The starting design is an antibody Fv that sits across two helical stretches of its target, a ThiS family protein from Halobellus limi, and reaches toward the C-terminal tail. All structures and binding effects described here are computed predictions, and none has been measured experimentally.

Target sequence: MDVTVYGPLRSATGGKRVSVDFEGGTVRDAVDAVVAAYPRAEGHLFGDDGRLASSVRLAVDGTAAEPDDPCPADASLSIHPAMRGG

Starting design: VH: EVQLQESGPGLAKPSQTLSLTCSVTGSSITRIHLNWIRKFPGNKLEYMGYISARGYTYYNPSLKSQISITRDTSKNHYYLQLNSVTTEDTATYYCARDKKGTYVLDVWGTGTTVTVSS VL: DIVLTQSPASLPVSLGQRATISCRASKSDDDDGADDYHWYQQKPGQPPKPLIYLVSNLASGVPARFSGSGSGTDFTLNIHPVEEEDAATYYCQHYWAQLITFGGGTKLEIK

This is the structural model for those sequences.
Amino acid sequence: MDVTVYGPLRSATGGKRVSVDFEGGTVRDAVDAVVAAYPRAEGHLFGDDGRLASSVRLAVDGTAAEPDDPCPADASLSIHPAMRGG
Amino acid sequence: EVQLQESGPGLAKPSQTLSLTCSVTGSSITRIHLNWIRKFPGNKLEYMGYISARGYTYYNPSLKSQISITRDTSKNHYYLQLNSVTTEDTATYYCARDKKGTYVLDVWGTGTTVTVSS
Amino acid sequence: DIVLTQSPASLPVSLGQRATISCRASKSDDDDGADDYHWYQQKPGQPPKPLIYLVSNLASGVPARFSGSGSGTDFTLNIHPVEEEDAATYYCQHYWAQLITFGGGTKLEIK
Repeated sequence: MDVTVYGPLRSATGGKRVSVDFEGGTVRDAVDAVVAAYPRAEGHLFGDDGRLASSVRLAVDGTAAEPDDPCPADASLSIHPAMRGG
Repeated sequence: EVQLQESGPGLAKPSQTLSLTCSVTGSSITRIHLNWIRKFPGNKLEYMGYISARGYTYYNPSLKSQISITRDTSKNHYYLQLNSVTTEDTATYYCARDKKGTYVLDVWGTGTTVTVSS
Repeated sequence: DIVLTQSPASLPVSLGQRATISCRASKSDDDDGADDYHWYQQKPGQPPKPLIYLVSNLASGVPARFSGSGSGTDFTLNIHPVEEEDAATYYCQHYWAQLITFGGGTKLEIK
């Protein structure tokens, strides 16, 4: 699965565009696959409660998506993280 | 307040597996991103790797064939294993929490010194 | 792979003077908008403690006589005025693509 990341998330992935192994599922499952490949991305995406932060914006194949939406294995995922915390 | 404390054997022989523990108080380790760092004689620091709050690991490529980082959430402990050690692995070993969003290592343990010698 | 070169390795300084410590990266990541450089102080028998995070931000409890600056490949820690308690080893750190890299350290000594 091709993933495009924005803002400070690029420091965690080491680039704007990355590829991760993903077998399909929900958008949440796809985000979990990104964190499995790039564990430091977790701090930009999830709150202390273990939930995806409400400020994170997701798109699947260019269309805005919610965490429970379906995400095919060969989709393109875009992730706009919460702003860098201080 | 989060506190970290390393413990280990103090002494190891070449070719052995080194096993270290990081004990955590003041928070559940399910909320912590934990890093292992070592300081060699001569004061050089080397980043070893980490385990995320969800249990995902990353290892420094220089150590990838030797290192394993695990945890036990019921004991609130982290574990470092380093296989096939040599005298070059003589160091003070630290566990350290990174601060969310910045990845600064804001809380460190006191360190445990391991000497690898025949 | 990024390499951090600190200079000088040893820095003798008189009380009340300025200490300047350099950290140079082997390559830049400026175009990605990441300034993931930190500074640590380590005194004998103690673990490292954060001084500066994200180039120029003071960590909690760090006195204002510490400052950080830099961009691209060149980063600087300044201490002015130097006090006796500043005798320590100082490390720069870089973070990128999951890897943390440390500089070789600078030992500050009061002469």

Numbering is sequential along each chain; H: and L: mark the binder's heavy and light chains, and target residues have no prefix. At the centre, R40 forms a salt bridge with H:D98 and hydrogen bonds with H:N35 and H:Y47, while H:Y50, H:Y103 and L:Y95 pack around it. Nearby, H:R54 pairs with D32 and E42, and H:K100 with D48. The light chain covers R10 and S11 and pairs L:D36 with R84. Each trial makes one or more swaps in the template, the best design so far, and is compared with it.

Trial 1 makes the swap H:H33F, and the predicted effect is positive. The histidine in CDR-H1 rests against E42, whereas phenylalanine lies against P39 and R40. A nonpolar ring plausibly suits the proline and the arginine's aliphatic stem. The swap enters the template.

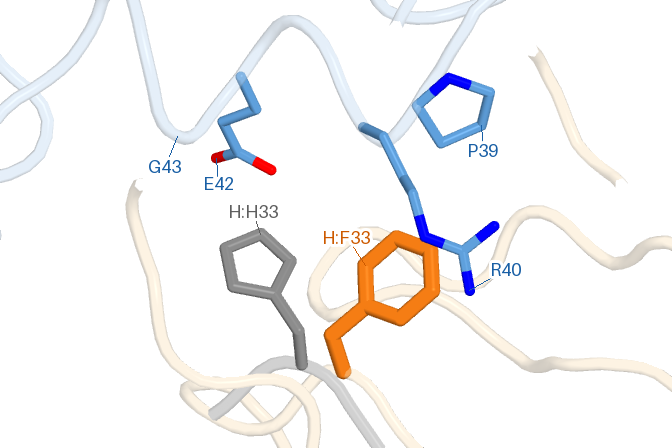
H:H33F is shown with the old side chain in gray, the new one in orange, and target residues P39, R40, E42 and G43 in blue. In every panel, a dashed line is a polar contact in that particular model; the discussion ignores those that don't recur across predictions.

Trial 2 combines H:F33V, H:Y50W and L:A97E, and is predicted to bind far worse. In the template, both aromatic rings cover P39 and R40, and the L:A97 backbone bonds to S11. The variant cannot be placed reliably on the target, so neither its contacts nor the swap responsible can be identified.

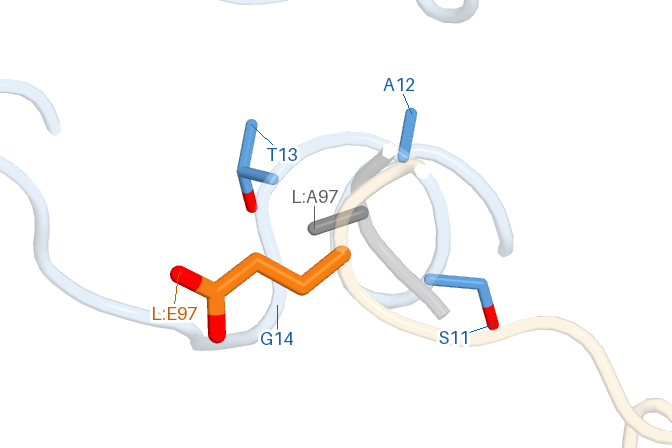
L:A97E is shown beside S11, A12, T13 and G14.

In trial 3, H:R54K has a negative predicted effect. Lysine keeps the charge and the packing against V35 and E42, but loses the salt bridges to D32 and E42. Arginine's longer, forked side chain probably reaches these acids more easily, and it stays.

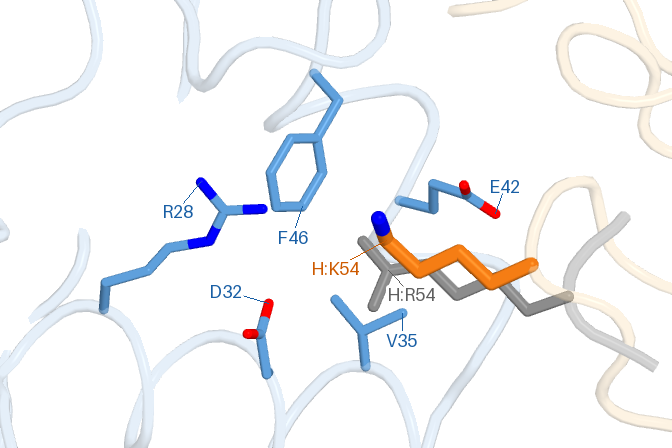
H:R54K appears with R28, D32, V35, E42 and F46.

Trial 4, L:D30R, leaves predicted binding about the same. The aspartate only grazes R10 and the arginine finds no lasting partner, which may explain why reversing the charge matters so little. The template is unchanged.

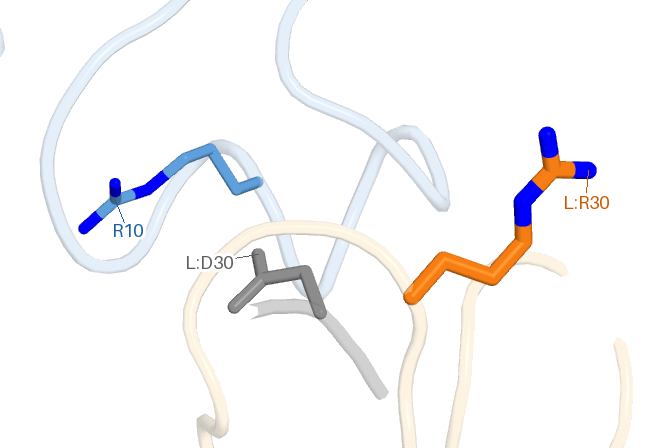
L:D30R is drawn with R10.

Trial 5 brings together H:G101R, H:T102V and L:Y95L, and is predicted to bind better. Where glycine hardly reaches G43 and H44, H:R101 lies against both and hydrogen bonds to the G43 backbone. H:V102 brushes R84 and G85, where threonine has no stable contact, and L:L95 keeps the tyrosine's contact with R40 but not S11. The arginine's added contacts are a plausible cause, although no swap is isolated. All three are carried forward.

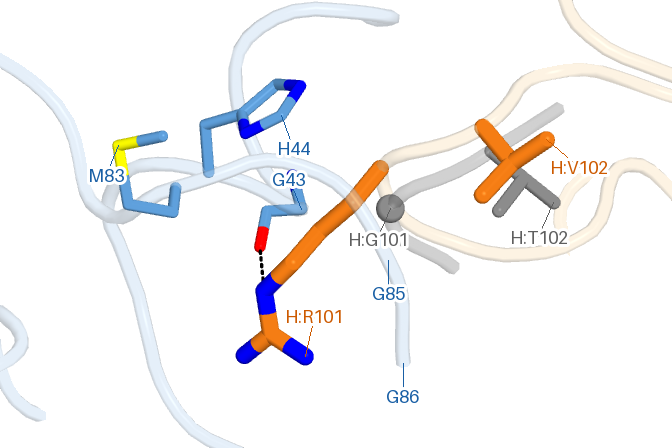
H:G101R and H:T102V appear with G43, H44, M83, G85 and G86.

For H:Y103F in trial 6, the predicted effect is neutral. Removing the hydroxyl costs hydrogen bonds to H44 and the R40 backbone, while the ring packs against A12, R40 and H44. The wider packing may offset the lost bonds. The template keeps tyrosine.

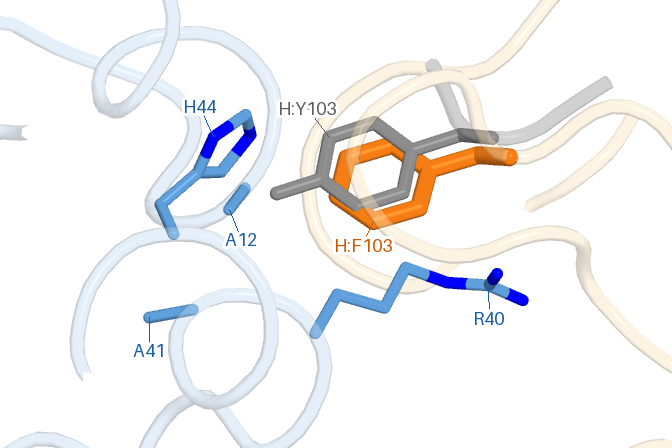
H:Y103F is shown among A12, R40, A41 and H44.

Trial 7 introduces H:Y50D, with a strongly negative predicted effect. Aspartate gains a salt bridge to R40, but the ring covering P39 and R40 disappears, as does the bond from H:Y47 to R40. Another charge pair apparently cannot replace that enclosure, and the swap is dropped.

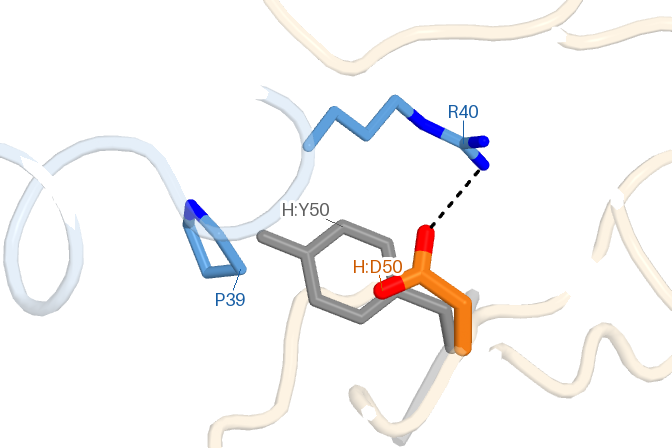
H:Y50D is drawn beside P39 and R40.

With H:K100L, the design in trial 8 is predicted to bind worse. Leucine trades the salt bridge to D48 for packing against G43. New contacts elsewhere with G86 and S11 do not compensate, suggesting that the charge pair matters. Lysine remains.

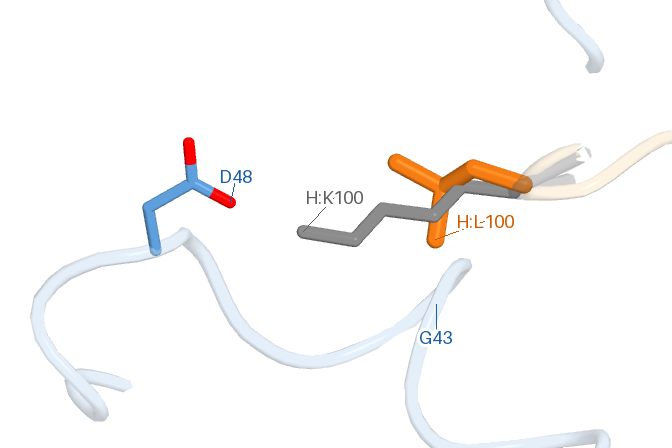
H:K100L appears with G43 and D48.

Trial 9 tests H:R54Y, and the predicted effect is negative. Tyrosine lies against E42 and F46 but cannot form arginine's salt bridges to D32 and E42. As with lysine, packing without acid pairing seems insufficient here, so the template stands.

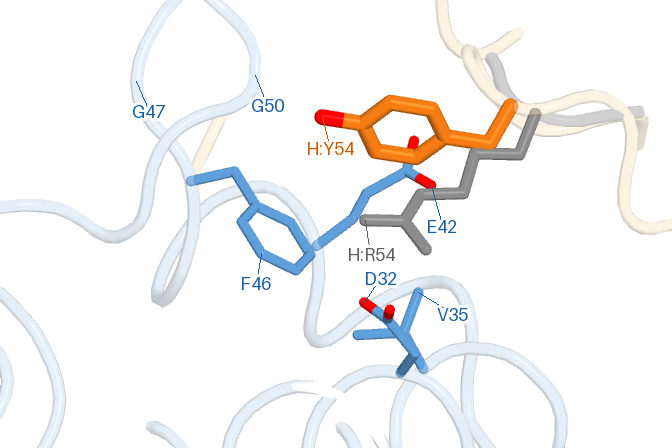
H:R54Y is shown with D32, V35, E42 and F46.

In trial 10, L:D32S makes little difference to predicted binding. Serine gives up the salt bridge to R10 but still touches it and also meets G14, while L:W96 loses its contacts with S11 and G14. This edge of the interface appears tolerant. The swap is not adopted.

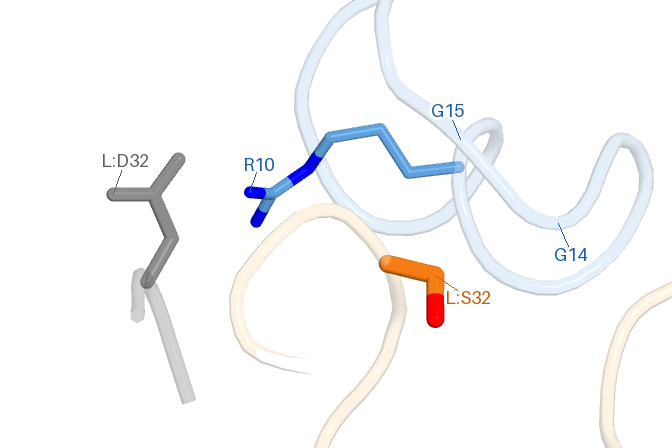
L:D32S is drawn with R10, G14 and G15, the old binder overlaid on the new pose.

Trial 11, L:A97S, is predicted to bind about as well as the template. Both residues bond to S11 backbone to backbone, an interaction that either small side chain can presumably accommodate. Alanine is retained.

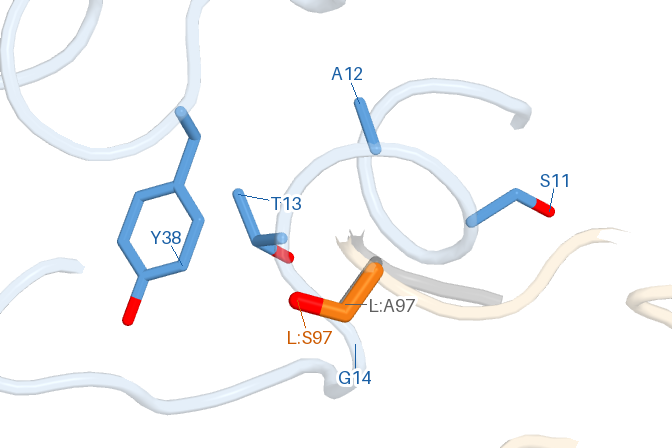
L:A97S appears beside S11, A12, T13, G14 and Y38.

Trial 12 restores the starting histidine through H:F33H, and is predicted to bind worse. The ring leaves P39 and R40 for E42, which gains hydrogen bonds from H:S52 and the H:R54 backbone but loses its salt bridge to H:R54. The result agrees with trial 1, and phenylalanine stays.

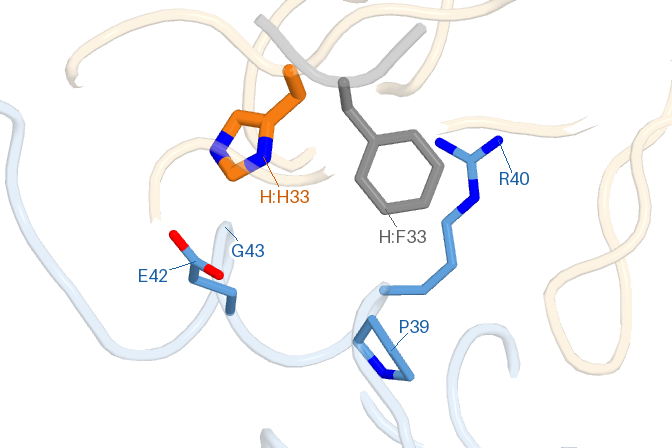
H:F33H is shown with P39, R40, E42 and G43.

The predicted effect of H:R101K in trial 13 is neutral. Lysine preserves the packing against G43 and H44, and a bond from its backbone to H44 replaces the one to G43. Either long, basic side chain seems to serve, and the template keeps arginine.

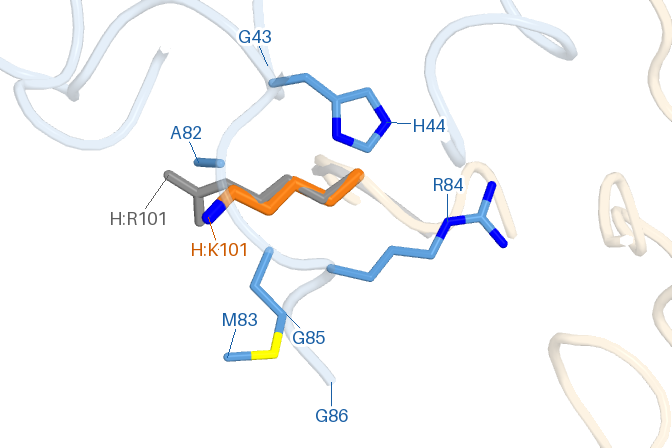
H:R101K is drawn with G43, H44 and the tail from A82 to G86.

Trial 14 joins H:D98S, H:R101Y and L:I100L, and the predicted effect is strongly negative. H:Y101 still lies against G43 and H44, and L:L100, like the isoleucine, only skims R40. H:S98, however, loses the salt bridge to R40, and the bond from H:N35 to R40 and the pairing of L:D32 with R10 also go. Depriving the enclosed R40 of polar partners is a likely cause, though the swaps are not tested separately. None is kept.

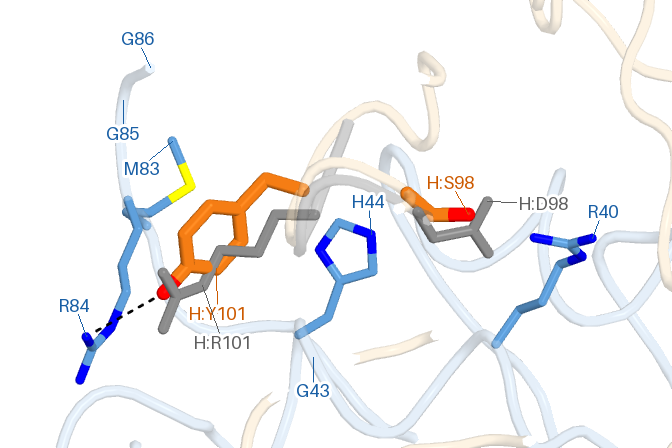
H:R101Y and H:D98S appear with R40, G43, H44 and the tail from M83 to G86.

Trial 15 combines H:R31K, H:Y103D and L:D36E, and is predicted to bind better. Neither residue at H:31 holds a target contact. H:D103 keeps the hydrogen bond to H44 but gives up the tyrosine's contacts with R40, against which L:I100 now packs. L:E36 retains the salt bridge to R84 and rests against S11 instead of bonding to it. These contacts do not clearly explain the gain, and the three swaps enter the template together.

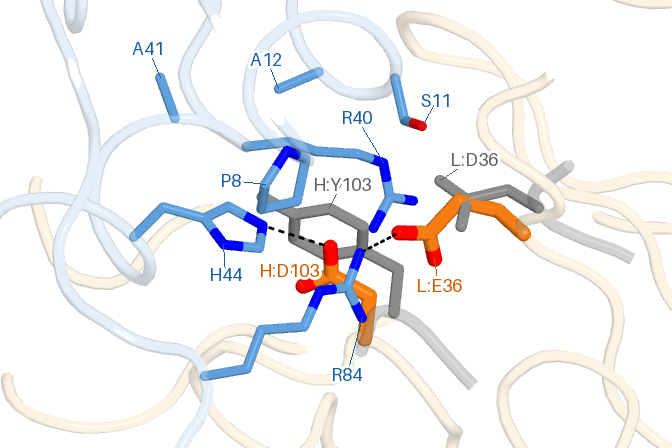
H:Y103D and L:D36E are shown with S11, R40, H44 and R84.

For H:Y58D in trial 16, the predicted effect is positive. Tyrosine has no persistent contact and aspartate merely brushes P39, so the benefit may be indirect. Elsewhere, H:F33 shifts from P39 and R40 to E42 and G43, and H:S52 gains a hydrogen bond to E42. The swap is carried forward.

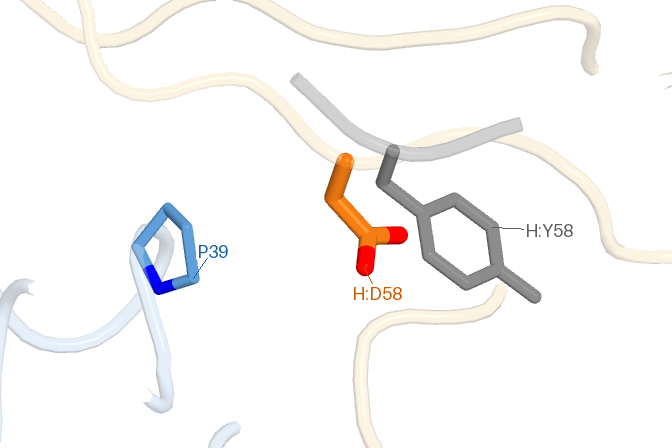
H:Y58D is drawn beside P39.

Trial 17 makes H:R54E, H:T57D and L:L95E, and is predicted to bind far worse. H:E54 loses the salt bridge to D32 and places a negative charge near both D32 and E42. H:D57 loses the threonine's faint contact with P39, while L:E95 keeps the packing against R40 and adds a salt bridge. Repulsion at H:54 would fit the earlier swaps there, but its share cannot be separated. The template stands.

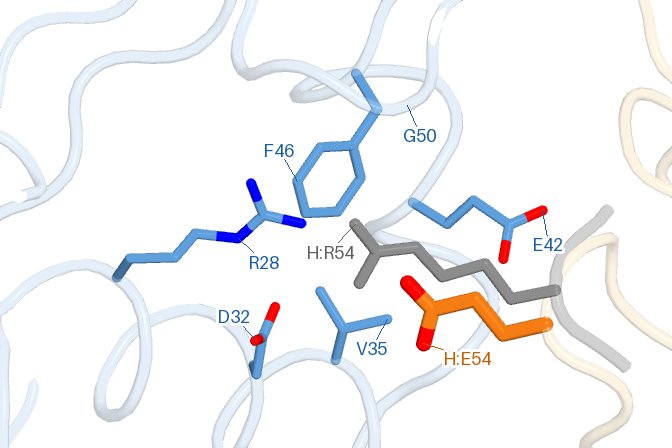
H:R54E appears with R28, D32, V35, E42, F46 and G50.

The best design overall is that of trial 16, which is predicted to bind far better than the start and has a confidently modelled interface. It carries H:R31K, H:H33F, H:Y58D, H:G101R, H:T102V, H:Y103D, L:D36E and L:Y95L.

Final design: VH: EVQLQESGPGLAKPSQTLSLTCSVTGSSITKIFLNWIRKFPGNKLEYMGYISARGYTDYNPSLKSQISITRDTSKNHYYLQLNSVTTEDTATYYCARDKKRVDVLDVWGTGTTVTVSS VL: DIVLTQSPASLPVSLGQRATISCRASKSDDDDGADEYHWYQQKPGQPPKPLIYLVSNLASGVPARFSGSGSGTDFTLNIHPVEEEDAATYYCQHLWAQLITFGGGTKLEIK

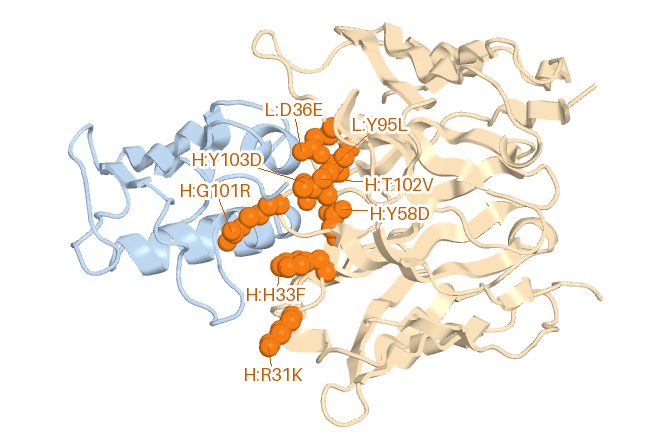
The whole final complex is shown with the target in pale blue, the binder in pale orange, and side chains that differ from the start as orange spheres.

The predictions favor a binder that surrounds R40 with both packing and polar partners: an aromatic ring at H:50, probably an acid at H:98, and hydrogen bonds from H:N35 and H:Y47. They prefer phenylalanine to histidine at H:33, arginine at H:54 beside D32 and E42, and lysine at H:100 opposite D48. Aspartate at H:58 is favored despite little direct contact. A long basic residue at H:101 by G43 and H44, and acids at H:103 and L:36 facing H44 and R84, also fit, although their gains come only in combinations. L:30, L:32 and L:97 tolerate the single swaps tried. The changes to avoid, by these predictions, are trading the H:50 ring for a charge, replacing the salt bridges at H:54 or H:100 with packing alone, and probably placing an acid against D32 and E42.